# Reading a nanobody interface on a TNase-like domain, one variant at a time

Let's begin with the two chains. The target is a TNase-like domain-containing protein, and the chain shown may be one domain of it.

Target sequence: MFRFNAQLVRVVDGDTIDADIELGFSVFMRDRIRLMGIDTPESRTRNLQEKSWGLAAKHRLIELLAETNGEFTLVTEDMEKGKFGRVLGTIEINGKDANQTLIEENLAIPYEGGNKDESRTKFGVMELWNTDYENPQEHEDDHEHGDENPEAHIDWHEH

The binder is a nanobody of 116 residues, numbered sequentially along the chain shown rather than by an antibody scheme.

Starting binder sequence: QVQLVESGGGLVQPRGSLRLSCAASGFVGSIYSVSWYRQAPGKEREMVSTITLRTGRLNYSDSVKGRFTISRDNAKNTVYLHMNSLKPEDTAVYYCNALTEDGRPWGQGTQVTVSS

Folding the sequences together gives this model.
Amino acid sequence: MFRFNAQLVRVVDGDTIDADIELGFSVFMRDRIRLMGIDTPESRTRNLQEKSWGLAAKHRLIELLAETNGEFTLVTEDMEKGKFGRVLGTIEINGKDANQTLIEENLAIPYEGGNKDESRTKFGVMELWNTDYENPQEHEDDHEHGDENPEAHIDWHEH
Amino acid sequence: QVQLVESGGGLVQPRGSLRLSCAASGFVGSIYSVSWYRQAPGKEREMVSTITLRTGRLNYSDSVKGRFTISRDNAKNTVYLHMNSLKPEDTAVYYCNALTEDGRPWGQGTQVTVSS
């Protein structure tokens, strides 16, 4: 098991990011990281239902990384790239496993390769990810929510 | 495209105060968080503070906790770093950085110098 300090370049999909990986001596390797052991809905598909879930997974991963402004620990099982030339690993943010967080929130399933439809059926998301995604926290305006973040006094507009 | 412009740096005496501003422009709705970093001469750039814009969660490095406060003004698309009880070791170029949907743009930096 190997651990690297890393800095996000961008989130590509709910299970794929680009990052600068610190190798020591202030040397960084920019590379694409596949989140190990999970499958997420595709965010770049013509299936609009799956796309809505894929975008939700992507945006959730961005939100998790935002807590530390894209700084994270990359955890790998070895120092080799996978067969598609991507680094395989777990994203750890403040000691918390982001790969697992996505699973817990139904935005990913456990996945170790093989047929994706079979894995999605096994973990019960085939039909779920073929519906339109509804964010559980977007039923109410943040201004009207009973729970209040004491530092959140003004909202930025999104557009 | 998001652009960030810092301002408010300057020369200040120890135990003094300063407020830095990070004004965002462009597609500001794509911003998930804004952070302040600093880089002192001969040192690596380090994160100082972060604010998440949807939830308002705050994070501070141990070196500035209790002395610095990050805040925002949504009407001006601006994030502030309020620095109090300044010490010579706070001398650095301060940069703001935003995590957006498409990347992590940086501002140009503003110099803060704390000297007696």
């Amino acid at each position: 098991m190997f651990r690297f300090n890393a800095q996000l370049v961008r989130v590509v999909d709910g299970d794929t990011i680009d990052a600068d990986i610190e190798l020591g001596f202030s040397v960084f390797m920019r590379d694409r990281i596949r989140l190990m052991g999970i499958d997420t809905p595709e965010s770049r598909t013509r299936n609009l239902q799956e796309k809505s879930w894929g975008l939700a997974a992507k945006h959730r991963l961005i939100e998790l990384l935002a807590e530390t402004n894209g700084e994270f620990t990359l955890v790998t099982e070895d120092m080799e790239k996978g067969k598609f030339g991507r680094v395989l690993g777990t994203i750890e943010i403040n000691g918390k496993d982001a790969n697992q967080t996505l699973i817990e929130e139904n935005l990913a399933i456990p996945y170790e390769g093989g047929n994706k439809d079979e894995s999605r059926t096994k973990f019960g998301v085939m039909e779920l990810w073929n519906t339109d995604y509804e964010n559980p926290q977007e039923h109410e305006d943040d201004h009207e929510h009973g729970d209040e973040n004491p530092e959140a006094h003004i909202d930025w507009h999104e557009h | 495209q998001v652009q960030l412009v810092e301002s408010g740096g300057g020369l200040v005496q120890p135990r003094g105060s300063l407020r830095l501003s990070c004004a965002a422009s462009g597609f500001v709705g794509s911003i998930y968080s804004v952070s302040w970093y600093r880089q002192a001469p001969g040192k690596e750039r380090e994160m100082v503070s972060t604010i998440t814009l949807r939830t308002g969660r705050l994070n501070y490095s141990d070196s500035v906790k209790g002395r610095f406060t990050i805040s925002r003004d949504n009407a001006k698309n601006t994030v502030y770093l309020h620095m109090n009880s300044l010490k010579p070791e706070d001398t650095a170029v301060y940069y703001c950085n935003a995590l957006t949907e498409d990347g992590r743009p940086w501002g140009q930096g503003t110099q803060v110098t704390v000297s007696s």

Every structure and every ranking in this talk was computed, not measured, so whether any of these designs truly binds is unknown.

The site combined several surfaces. One helix of the target offered I62, E63, A66, E67 and T68. Strands contributed Q7, L8 and E71, and loops added N69, G70, N94 and W156. This gave the binder greasy patches, a large aromatic ring and several acids within a small area.

In the starting model, binder residues A24, I31, L53, N77 and V79 all packed against the target's W156, and N74 both packed on it and hydrogen-bonded to it. In CDR1, Y32 covered I62 and E63, while S33 and S35 hydrogen-bonded to N69. In CDR3, L99 sat among L8, L65, A66 and N69, and R104 reached the L8 and N69 backbone. The framework residue Y37 hydrogen-bonded to N69 and E71. One blemish was the binder's E44, which lay close to the target's E22, a like charge.

The starting design was the first reference. Each variant was compared with the reference of its moment.

## 1. Y32F

The first substitution was in CDR1. Y32 hydrogen-bonded to the target's H59 and packed on I62 and E63. Phenylalanine keeps the ring and drops the hydroxyl.

The variant was predicted to rank level with the reference, which stayed in place. F32 still lay against H59, I62 and E63. Elsewhere, S33 lost its hydrogen bond to the A66 backbone, while E101 gained one to H59. Probably the aromatic ring supplied most of what this position offered, so the missing hydroxyl cost little.

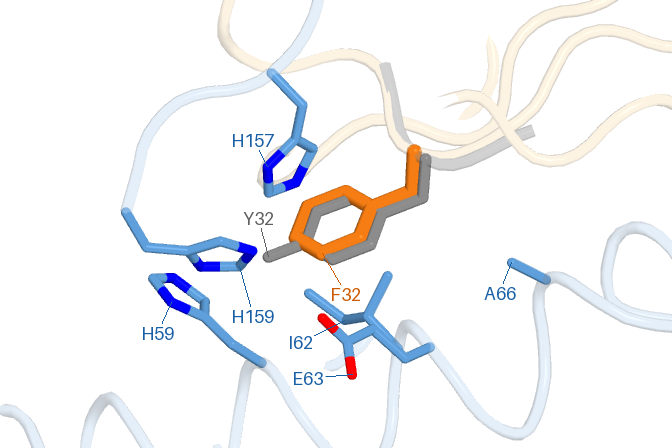
Close-up of Y32F, with the old side chain gray, the new one orange and the target's H59, I62, E63, A66, H157 and H159 blue. Here and below, any dashes link polar atoms that lie close in one sampled model; a bond that most other predictions lack is treated as absent in the text.

## 2. V28T

V28, also in CDR1, made only slight contact with W156. Threonine is similar in size but carries a hydroxyl.

This variant was predicted to rank higher, so V28T became the new reference. T28 itself held no steady contact with the target. The modelled pose shifted instead: F27 now packed on W156 and H157, and T50 on N69, while Y32 let go of E63. Those gains may have helped, but the contacts don't show how residue 28 would have caused them.

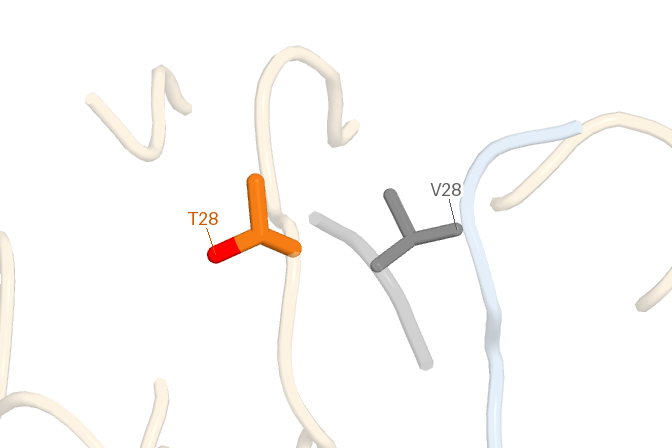
Close-up of V28T, with the old binder laid onto the new pose; no target residue is close enough to be drawn.

## 3. S35H

S35 sat at the end of CDR1, hydrogen-bonded to the target's N69 and packed against it. Histidine can also hydrogen-bond, but it is much bulkier.

The variant was predicted to rank far lower, and the V28T design remained the reference. H35 kept both kinds of contact with N69. The damage appeared next door, where S33 lost its contacts with A66 and N69 as the pose moved. Y32 picked up L8 and the V11 backbone, evidently not enough to compensate. A likely reading is that the larger ring crowded a spot that suited a small side chain.

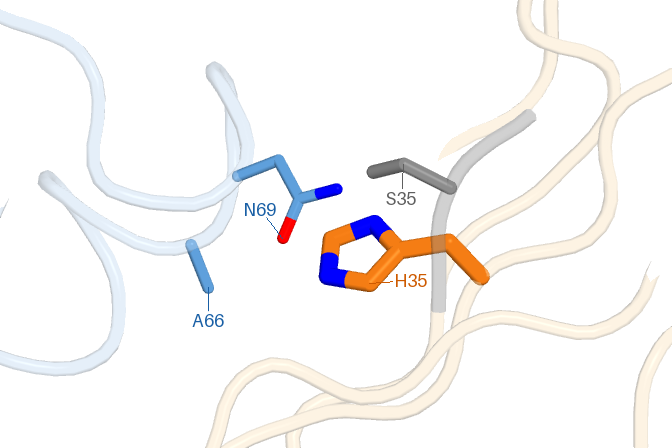
Close-up of S35H, with the target's A66 and N69 drawn.

## 4. R54L

In CDR2, R54 formed a salt bridge with the target's E63 and packed on E63 and H153. Leucine is nonpolar and uncharged.

The variant was predicted to rank lower, and the reference was unchanged. L54 still touched E63 but left H153, and after a shift in pose T50 no longer packed on N69. The likely cost was the lost charge pairing: leucine can lie beside an acid, but it cannot neutralize one.

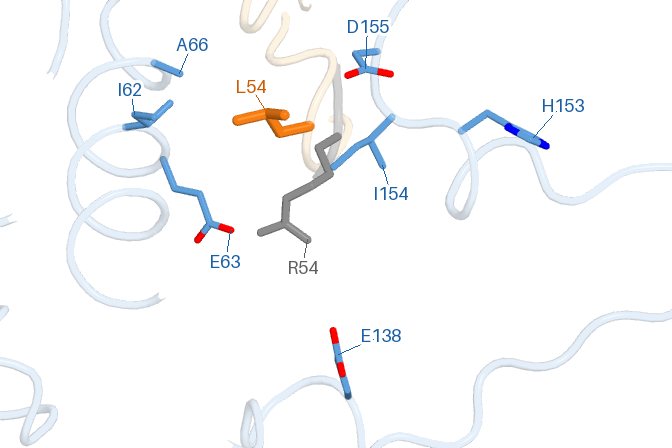
Close-up of R54L, with the target's I62, E63, A66, E138, H153, I154 and D155 drawn.

## 5. R54I

The same position was then tested with isoleucine, again against the arginine that bridged to E63. Isoleucine is also nonpolar, but branched nearer the backbone.

This variant, too, was predicted to rank lower, and the reference held. I54 packed on E63 and D155, two acids. There were gains nearby: I31 made a backbone-to-backbone hydrogen bond with W156, and T52 bonded to the A66 backbone. Even so, the ranking fell, which fits the same inference as for leucine: this acidic patch favors a positive charge.

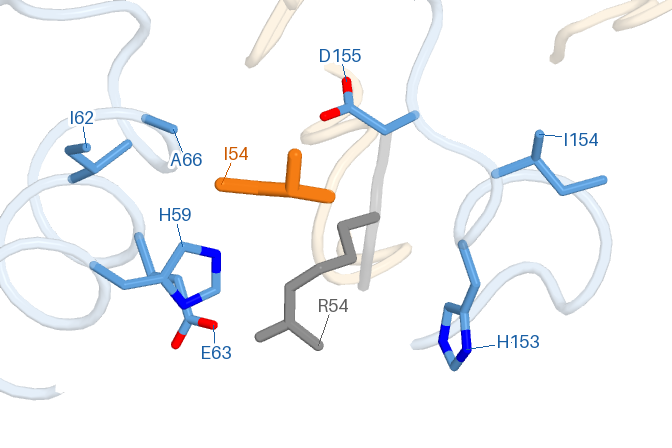
Close-up of R54I, with the target's H59, I62, E63, A66, H153, I154 and D155 drawn.

## 6. F27A/R104E

Two substitutions came together here. In CDR1, F27 packed on W156, H157 and E158, and alanine removes its ring. In CDR3, R104 formed a salt bridge with E71 and hydrogen-bonded to Q7 and the N69 backbone, and glutamate reverses its charge.

The pair was predicted to rank far lower, and the reference stayed. The model settled on no dependable placement, so new contacts can't be read from it. Setting a glutamate where an arginine had faced E71 would plausibly cause repulsion, but this variant alone cannot divide the blame between the two changes.

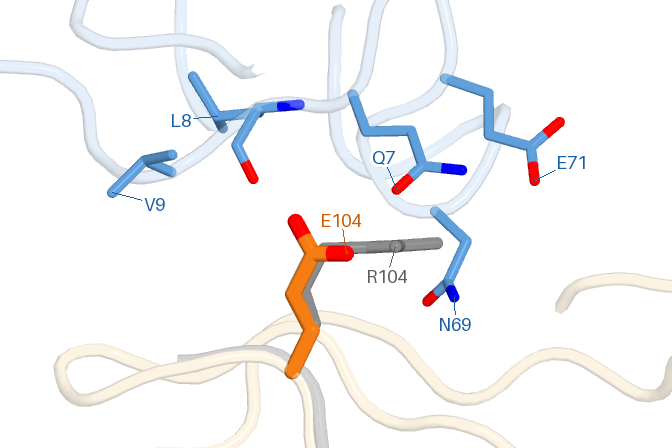
Close-up of R104E, laid onto the earlier design's pose, with the target's Q7, L8, V9, N69 and E71 drawn.

## 7. F27L/T50D

F27 changed again, this time to leucine, which is still greasy but not aromatic. Alongside it, T50 in CDR2, which packed on N69, became aspartate.

The pair was predicted to rank level with the reference, which was kept. L27 lost steady contact with the target, while D50 still packed on N69. The pose shifted: S33 lost its A66 contacts, while Y32 regained E63 and E101 bonded to H59. These gains and losses may have balanced, though two separate effects could also have cancelled.

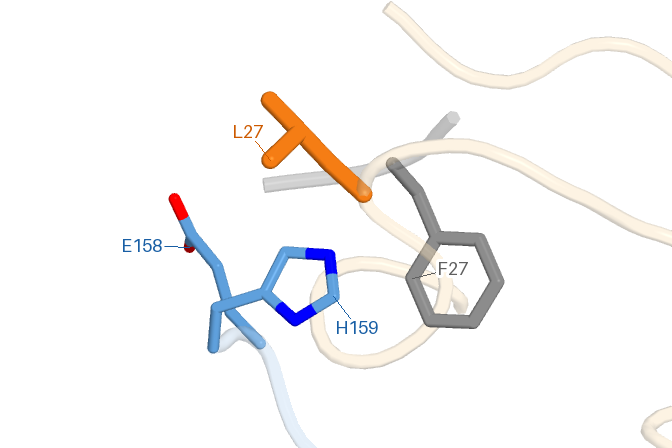
Close-up of F27L, with the old binder laid onto the new pose and the target's E158 and H159 drawn.

## 8. S30N

S30 in CDR1 hydrogen-bonded to the target's D155 and packed on it. Asparagine is longer and still polar.

The variant was predicted to rank about equal to the reference, so nothing was carried forward. N30 gave up D155 and packed on I154 instead, while V34 gained contact with W156. One modest contact seems to have been exchanged for others.

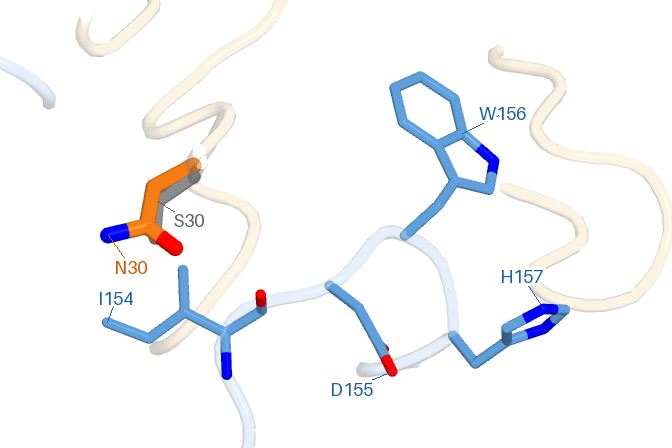
Close-up of S30N, with the target's I154, D155, W156 and H157 drawn.

## 9. L53D

L53, in CDR2, packed on W156. Aspartate is shorter and negatively charged.

The variant was predicted to rank lower, leaving the reference as it was. D53 still packed on W156 and even added a hydrogen bond to it. But the pose shifted, T50 lost N69, and R54 no longer packed on E63. An acid is probably a poorer partner than a greasy side chain for this largely nonpolar ring.

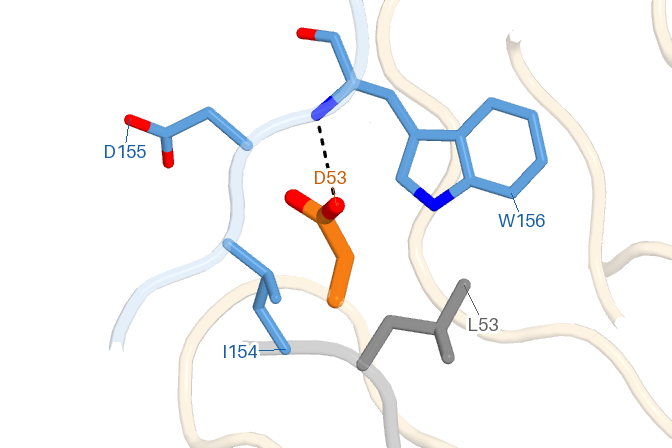
Close-up of L53D, with the target's I154, D155 and W156 drawn.

## 10. R104L

R104 now changed on its own, from the arginine that bridged to E71 and hydrogen-bonded to Q7 and the N69 backbone, to leucine.

The variant was predicted to rank far lower, and the reference remained. L104 packed well enough, on L8, V9 and N69. Y37 lost its packing on E71, and T50 its packing on N69. Since leucine brought no negative charge, repulsion isn't needed to explain a large drop here; losing arginine's charge and hydrogen bonds is the likelier cause.

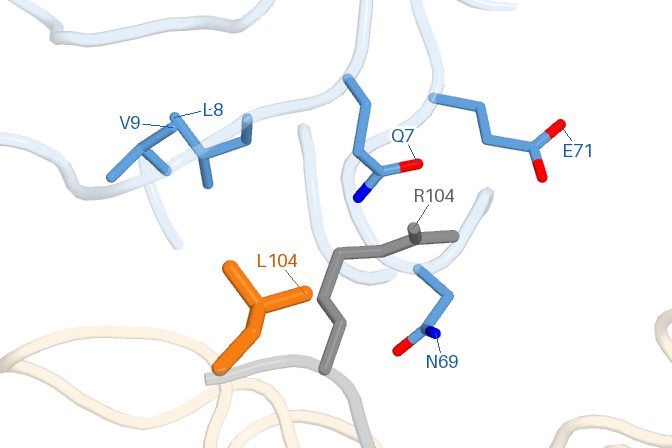
Close-up of R104L, with the target's Q7, L8, V9, N69 and E71 drawn.

## 11. F27L/G29S

F27L returned, now paired with G29S. F27 packed on W156, H157 and E158; G29 only grazed W156.

The pair was predicted to rank on a par with the reference, which stayed. Neither L27 nor S29 held steady contact. With the pose shifted, T50 lost N69 and N74 its hydrogen bond to W156, while R54 gained one to Q137. The contacts don't clearly explain why these losses left the ranking unmoved.

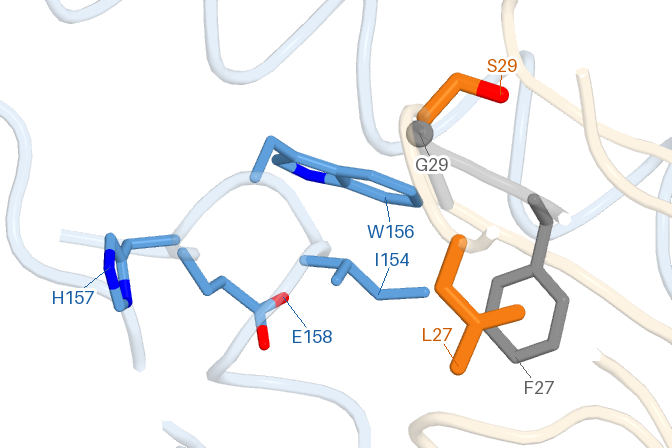
Close-up of F27L/G29S, with the target's I154, W156, H157 and E158 drawn.

## 12. L53I/D102E

L53, packed on W156, became isoleucine, a nonpolar side chain of the same size. In CDR3, D102, which touched nothing steadily, became glutamate, keeping its charge on a longer side chain.

The pair was predicted to rank higher, and both substitutions were carried into the new reference. I53 still packed on W156, and E102 still made no steady contact. Several contacts were actually lost, including F27 with H157 and R104 with Q7. The contacts therefore don't explain the gain, and neither substitution can claim it alone.

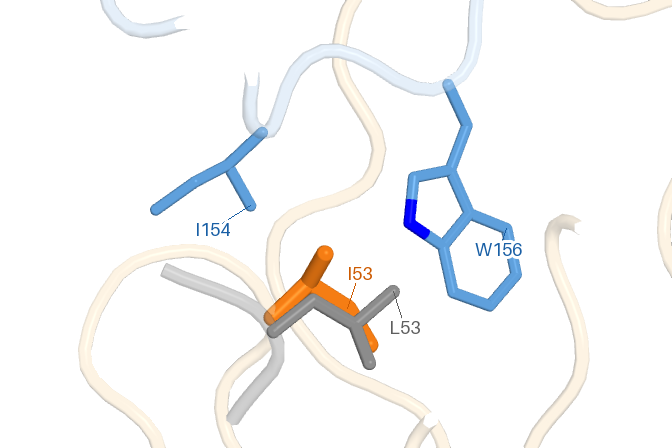
Close-up of L53I, with the target's I154 and W156 drawn.

## 13. L58I

L58, at the far end of CDR2, had no steady contact with the target. Isoleucine is another nonpolar side chain of equal size.

The variant was predicted to rank the same as the reference, which was retained. I58 also stayed clear of the target, though neighboring N59 gained a hydrogen bond to the E67 backbone. A conservative change away from the contact surface would be expected to matter little.

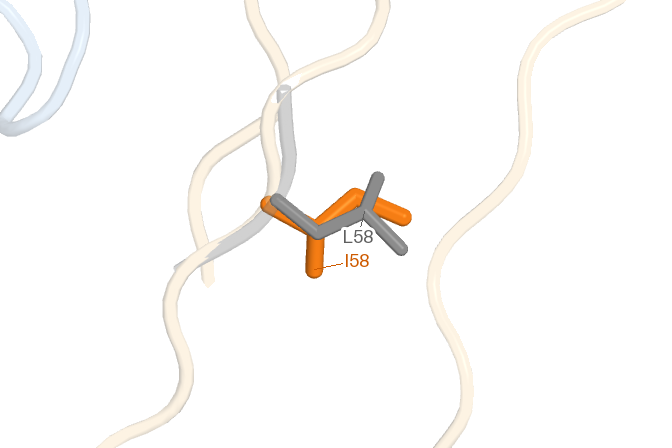
Close-up of L58I; no target residue is close enough to be drawn.

## 14. G29S

G29S was now tested by itself. In the current reference, G29 had no steady contact.

The variant was predicted to rank no differently, and the reference stood. S29 only brushed W156 and H157, contact probably too slight to count.

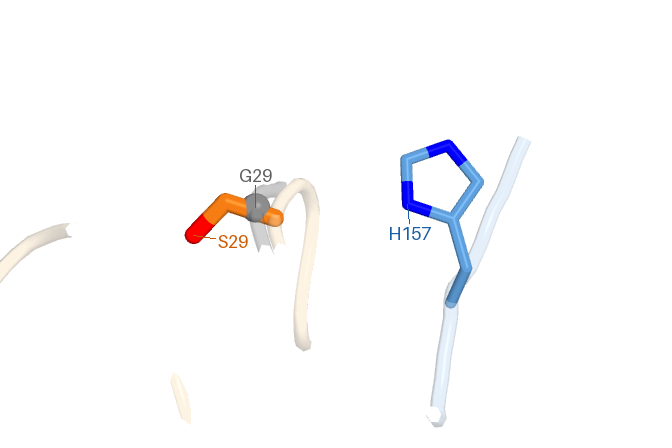
Close-up of G29S, with the target's H157 drawn.

## 15. E101L

E101 in CDR3 made no steady contact in the reference. Leucine removes its negative charge.

The variant was predicted to rank far lower, and was not carried forward. L101 packed on K58, and L99 and R104 gained contacts with L65 and L8. In the shifted pose, though, T50 lost N69, and T52 lost A66 and E67. Those losses may contribute, but they hardly account for so large a fall.

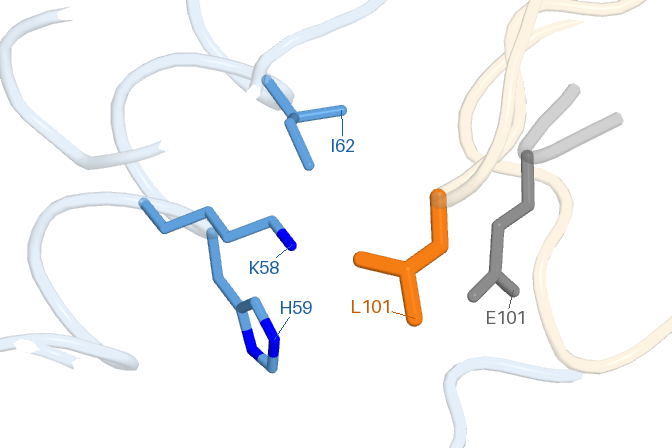
Close-up of E101L, with the target's K58, H59 and I62 drawn.

## The design that remained

The best design carried V28T, L53I and D102E, and was predicted to rank higher than the starting design.

Final binder sequence: QVQLVESGGGLVQPRGSLRLSCAASGFTGSIYSVSWYRQAPGKEREMVSTITIRTGRLNYSDSVKGRFTISRDNAKNTVYLHMNSLKPEDTAVYYCNALTEEGRPWGQGTQVTVSS

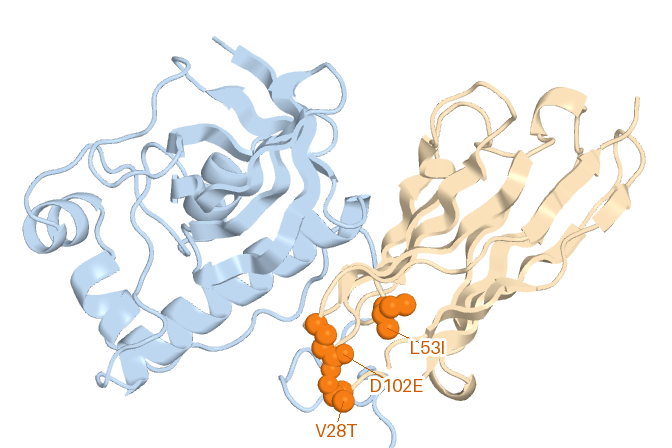
The whole final complex, with the target pale blue, the binder pale orange and the side chains that differ from the start shown as orange spheres.

## What this target wants from a binder

The predictions favor a positive charge at two positions. R104 lay near E71 and held the N69 backbone, and replacing it alone with leucine was costly. R54 paired with E63, and neither leucine nor isoleucine could stand in for it.

W156 wants a nonpolar partner at position 53: leucine and isoleucine both served, while aspartate ranked lower despite its hydrogen bond. Around N69, position 35 favors a small polar side chain over bulky histidine. At position 32, an aromatic ring appears to matter more than its hydroxyl.

Some lessons stay tentative. Threonine at 28 helped without touching the target. L53I and D102E helped only as a pair. F27L was tolerated in two combinations, while F27A was seen only beside a damaging change at 104. E101 is best left alone, though the reason is unclear.

What to avoid, then, is giving up an arginine that faces an acid, putting an acid against W156, or crowding the small side chains beside N69. A new contact is no guarantee either: several variants gained some and still ranked lower.